User: The target is an HTH luxR-type domain-containing protein from Actinomycetes.

Target sequence: MRNRLVRVHRELSGSEASELRILAPTLTVREAEVLELAAIGATNLVIAAELGIGSETVKSYLGSAMRKLDASNRTAAVSAARSYGLISNR

Starting antibody Fv, numbered sequentially along each chain: VH: EVQLLESGGGLEQPGGSLRLSCVVSGFTVSDESMNWVRQAPGKGLEWVAIIDGDEGATYHADSVKGRFTISRDDSKNTLFLQMNNLRAEDTAVYYCTTKKSDDGSTLGSFWGQGTLVTVSS VL: DIVMTQSPLSLPVSPGEPASISCRSTQSLLDDDVNFLDWYLQKPGQSPQLLIYLASNRASGVPDRFSGSGSGTYFTLKISRVEAEDFGVYYCVQTLQEPYTFGQGTKLEIK

Reply: All structures and binding effects here are predictions from computer-built interfaces, not measurements.

User: What does light-chain F36→W in CDR-L1 do?

Reply: Predicted affinity increases, making this the best design so far. The starting antibody has no reliable placement, whereas W36 rests against target T57, S60 and Y61 and hydrogen-bonds to Y61. Tryptophan's broader ring and NH donor probably provide an anchor.

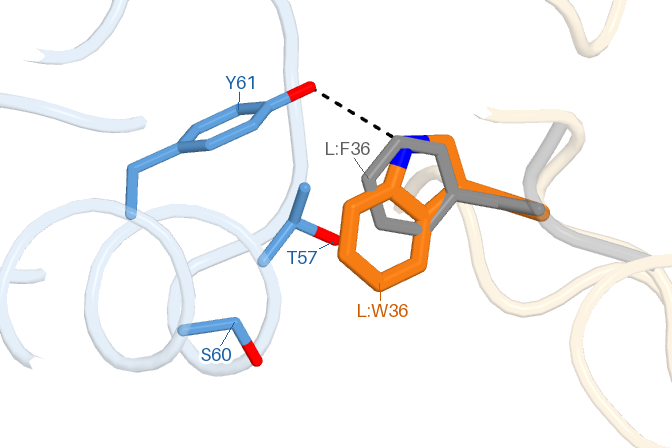
Light-chain F36→W beside target T57, S60 and Y61, with the old side chain gray, the new orange and the target blue. Here and below, any dashes link polar atoms that lie close in one sampled model; the text counts only contacts that most of the models share.

User: And heavy-chain S33→K in CDR-H1?

Reply: It is predicted to weaken binding. Serine hydrogen-bonds to target E56, but with lysine the model finds no dependable arrangement. Despite its complementary charge, lysine may be too long here.

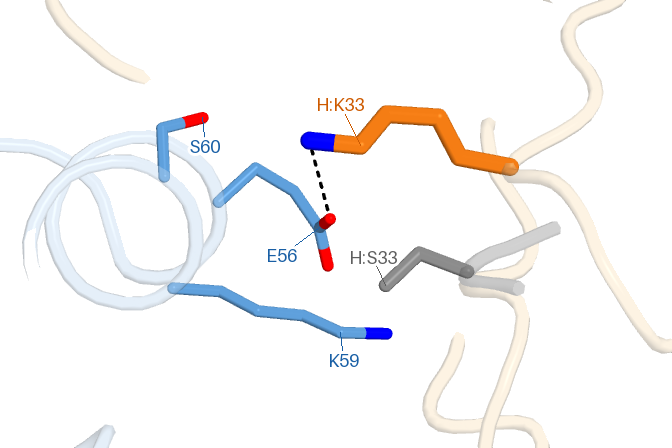
Heavy-chain S33→K with target E56, K59 and S60.

User: What about light-chain Q97→E together with Y100→R, in CDR-L3?

Reply: The pair is predicted to be harmless but no help, so it is not kept. Position 97 still only grazes the target's G52–G54 loop, and now T57. Arginine presses closer to target E56 than tyrosine does, and light-chain E98 gains a hydrogen bond to E56's backbone, but heavy-chain T106 loses its packing there. These changes may cancel.

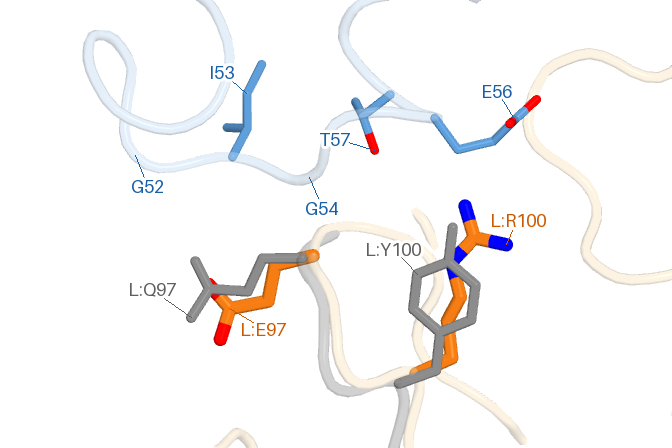
Light-chain Q97→E and Y100→R with target G52–G54, E56 and T57.

User: How does light-chain E98→T fare in the same loop?

Reply: Predicted affinity decreases sharply. Glutamate lies against target G54 and hydrogen-bonds to the backbone and side chain of S55, where a helix begins. With threonine, the placement becomes uncertain. Helix starts expose backbone NH groups, which probably suit a long, negatively charged acceptor.

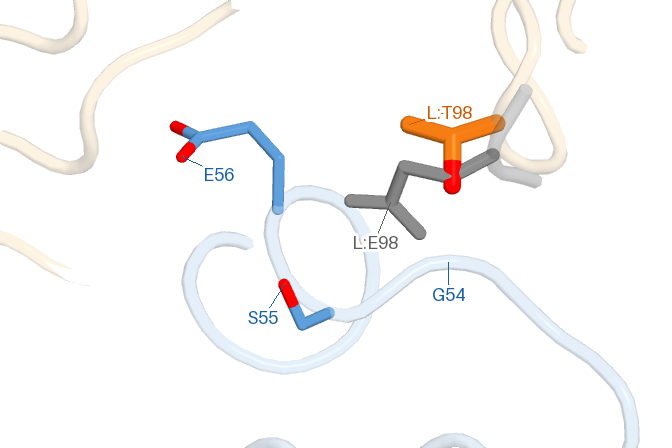
Light-chain E98→T with target G54, S55 and E56.

User: The next round combines heavy-chain M34→V in CDR-H1 and I50→L in CDR-H2.

Reply: The pair outperforms in silico, and both swaps carry forward. Position 34 has no consistent target contact either way, while L50 packs against target E56, which isoleucine does not reliably reach. Heavy-chain D54 also settles against target K59, and light-chain E98 trades its bond to S55's side chain for one to E56's backbone. This round alone cannot apportion the credit.

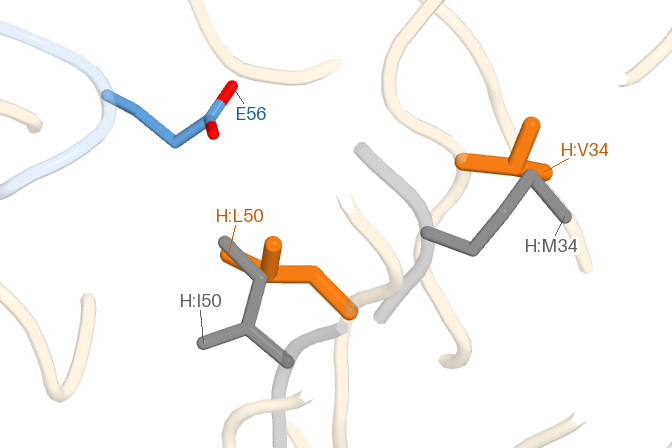
Heavy-chain M34→V and I50→L with target E56.

User: What happens with heavy-chain D52→Y in CDR-H2?

Reply: It is expected to be a much weaker binder. Aspartate forms a salt bridge with target K59, despite sitting near the like-charged E56. Tyrosine instead lies against E56, T57 and S60 in a different binding arrangement, which apparently cannot make up for the lost charge pair.

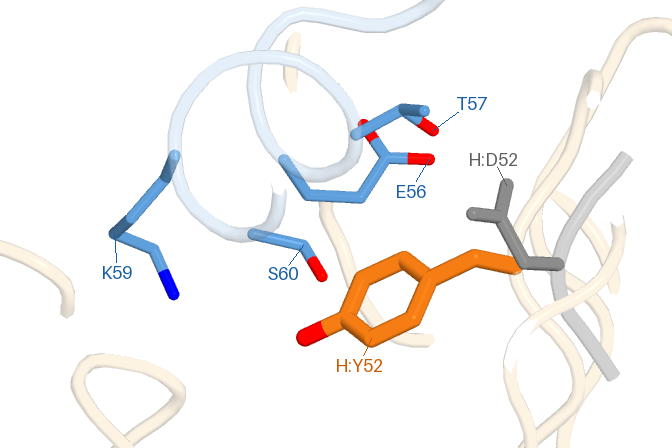
Heavy-chain D52→Y with target E56, T57, K59 and S60, the old binder overlaid on the new pose.

User: And heavy-chain D52→H?

Reply: This is predicted to be very harmful, and no reliable complex emerges. Both replacements add a ring and remove the negative charge, suggesting that a small acid facing target K59 matters more than relieving repulsion from E56.

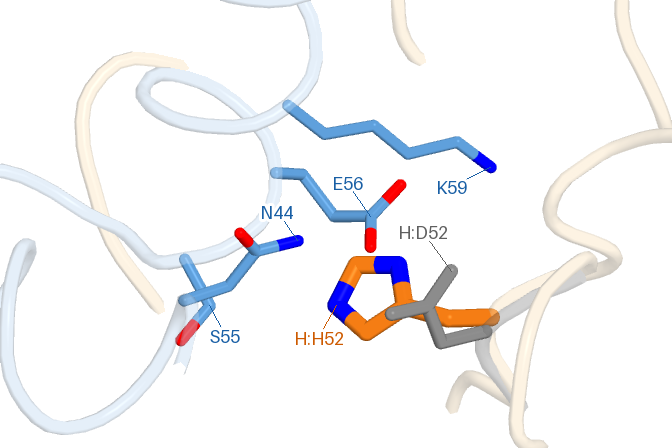
Heavy-chain D52→H overlaid on the earlier pose, with target N44, S55, E56 and K59.

User: What if heavy-chain L50→I restores the original residue?

Reply: Predicted affinity decreases, so leucine stays. Isoleucine only brushes target E56, while light-chain D31 and L96 lose their packing on target Y61 and I53, respectively. With heavy-chain V34 unchanged, this isolates a benefit from leucine, whose branch farther from the backbone may fit better against E56.

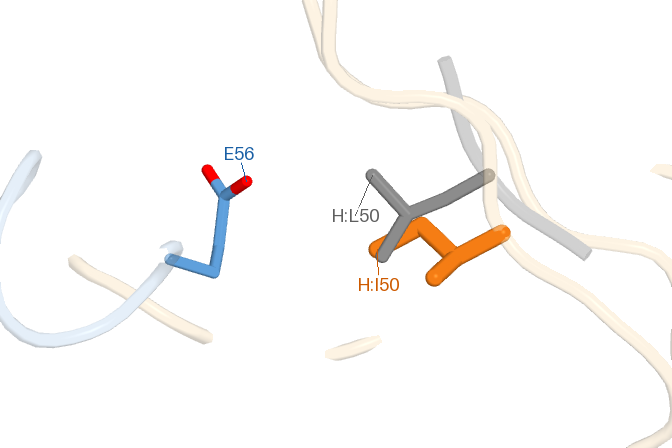
Heavy-chain L50→I with target E56.

User: How about heavy-chain D54→N, also in CDR-H2?

Reply: The swap is predicted to weaken binding greatly. Aspartate packs and forms a salt bridge with target K59, whereas the asparagine variant cannot be placed with confidence. Their shapes are similar, so charge seems important.

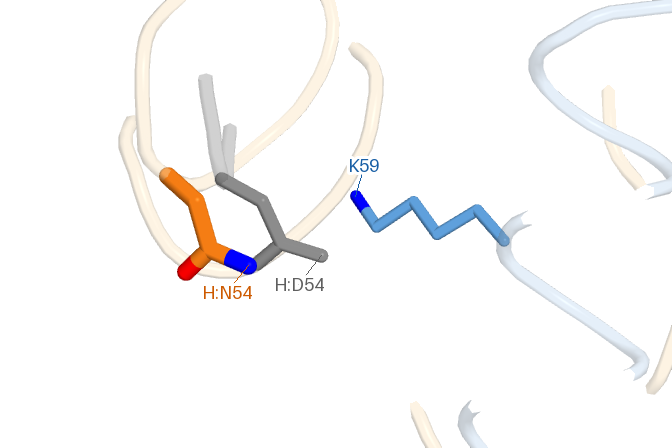
Heavy-chain D54→N overlaid on the earlier pose, with target K59.

User: And light-chain E98→Q?

Reply: It underperforms in silico. Glutamate touches target G54 and bonds to the S55 and E56 backbone, while glutamine bonds only to S55's side chain. Heavy-chain D52 also loses its salt bridge to target K59. Taken with the threonine result, this suggests that length alone is insufficient and the carboxylate matters.

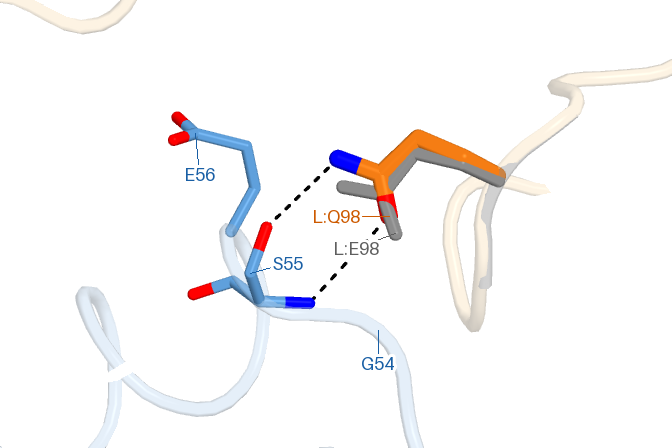
Light-chain E98→Q with target G54, S55 and E56.

User: What does heavy-chain Y59→F in CDR-H2 do?

Reply: It is predicted to strengthen binding and joins the best design so far. Removing the hydroxyl sacrifices a hydrogen bond to target S55, but the ring still rests there and now meets L45 too. That nonpolar contact plausibly drives the gain, which comes even though heavy-chain D54 loses its salt bridge to target K59.

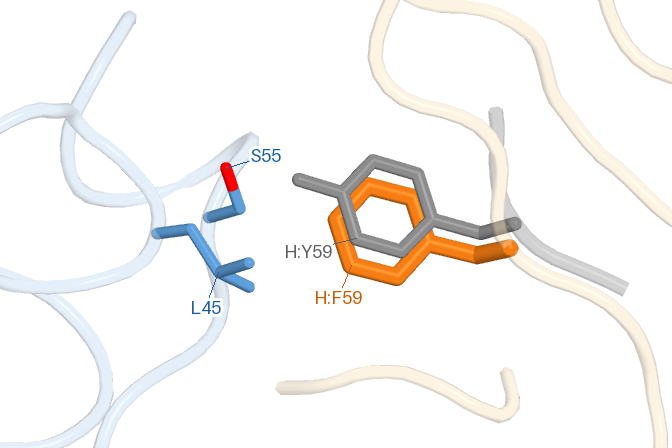
Heavy-chain Y59→F with target L45 and S55.

User: What about light-chain W36→S?

Reply: Predicted affinity falls steeply. Serine keeps none of tryptophan's steady contacts with target T57, S60 and Y61, and light-chain D31 stops packing on Y61. With phenylalanine also inferior, this site seems to need both a broad ring and a hydrogen-bond donor.

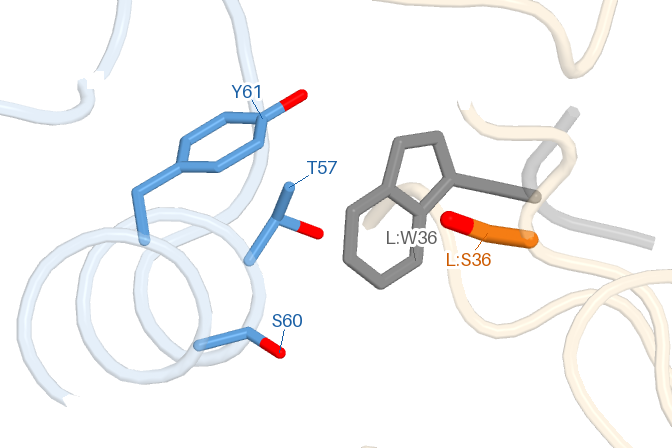
Light-chain W36→S with target T57, S60 and Y61.

User: And heavy-chain T106→L in CDR-H3?

Reply: This is expected to be a stronger binder, so the swap is kept. Threonine only skims target E56, while leucine packs against it, probably covering the nonpolar stem of the glutamate.

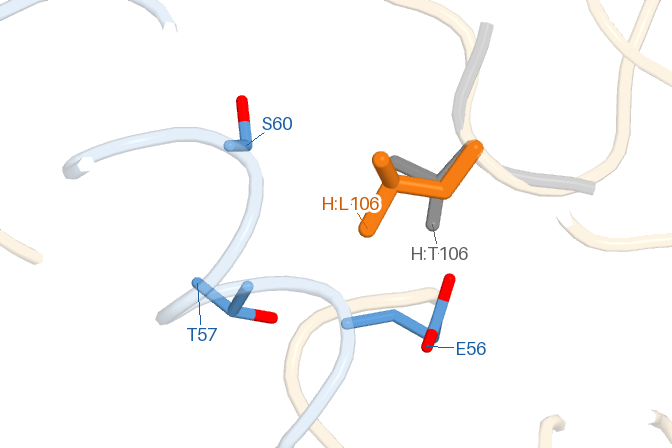
Heavy-chain T106→L with target E56, T57 and S60.

User: How does heavy-chain A57→L in CDR-H2 compare?

Reply: Predicted affinity is essentially unchanged, and alanine stays. Leucine reaches target L45, where alanine makes no lasting contact, but heavy-chain E55 loses its packing on target N44. One contact may simply offset the other.

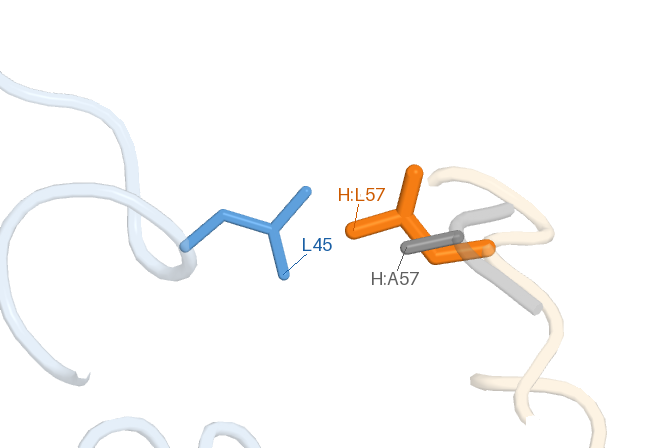
Heavy-chain A57→L with target L45.

User: What about heavy-chain D54→S?

Reply: It underperforms badly in silico, leaving no trustworthy placement. Aspartate now makes only glancing contact with target K59, so direct contacts do not explain the loss. Since asparagine also fares poorly, the acid may help through longer-range attraction or by shaping the loop.

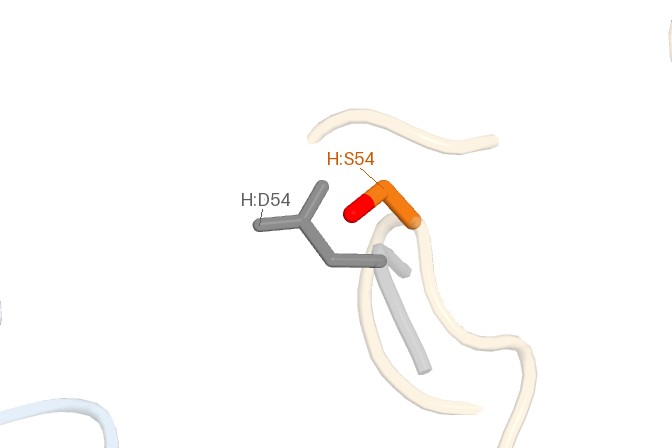
Heavy-chain D54→S overlaid on the earlier pose, with no target residue close enough to draw.

User: And light-chain D32→L in CDR-L1?

Reply: The swap is predicted to be highly harmful. Aspartate hydrogen-bonds to target T28 and the R30 backbone, and packs against both residues and Y61. Leucine touches V29 and R30 but cannot supply those bonds. Light-chain D31 gains contact with target I53 yet loses its backbone bond to Y61. This second helix start seems to favor a polar acceptor too.

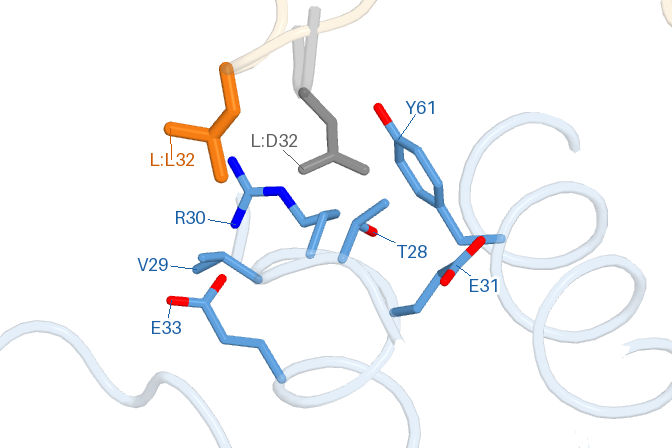
Light-chain D32→L with target T28, V29, R30, E31, E33 and Y61.

User: Which design is best overall, and what does this target want?

Reply: The best carries light-chain F36→W and heavy-chain M34→V, I50→L, Y59→F and T106→L. It has a confidently modelled interface and far higher predicted affinity than the start.

Final sequence: VH: EVQLLESGGGLEQPGGSLRLSCVVSGFTVSDESVNWVRQAPGKGLEWVALIDGDEGATFHADSVKGRFTISRDDSKNTLFLQMNNLRAEDTAVYYCTTKKSDDGSLLGSFWGQGTLVTVSS VL: DIVMTQSPLSLPVSPGEPASISCRSTQSLLDDDVNWLDWYLQKPGQSPQLLIYLASNRASGVPDRFSGSGSGTYFTLKISRVEAEDFGVYYCVQTLQEPYTFGQGTKLEIK

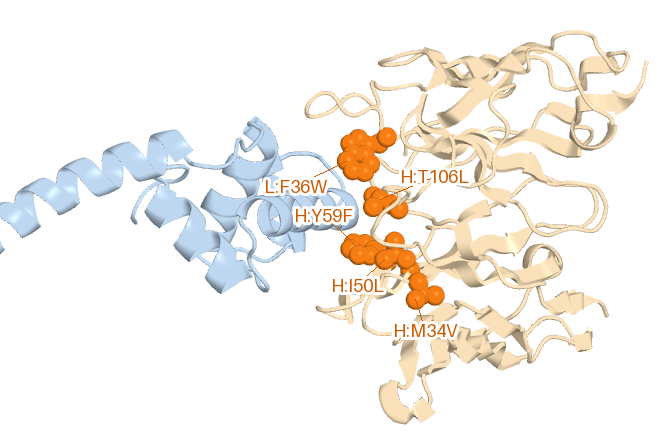
The whole final complex, with the target pale blue, the binder pale orange and changed side chains as orange spheres.

The predictions favor tryptophan at light-chain 36 against target T57, S60 and Y61, with acids at light-chain 32 and 98 bonding to the backbone near R30 and S55–E56. They also favor aspartate at heavy-chain 52, paired with target K59, and at 54, whose role is less clear.

Around target E56, they prefer a small hydrogen-bonding serine at heavy-chain 33 and leucines at 50 and 106, while phenylalanine at heavy-chain 59 suits target L45 and S55. Light-chain D31 and L96 and heavy-chain E55 also contact the target, but their alternatives are untested.

The changes to avoid, by these predictions, are neutralizing the four tested acids, shrinking the tryptophan, and putting lysine at heavy-chain 33.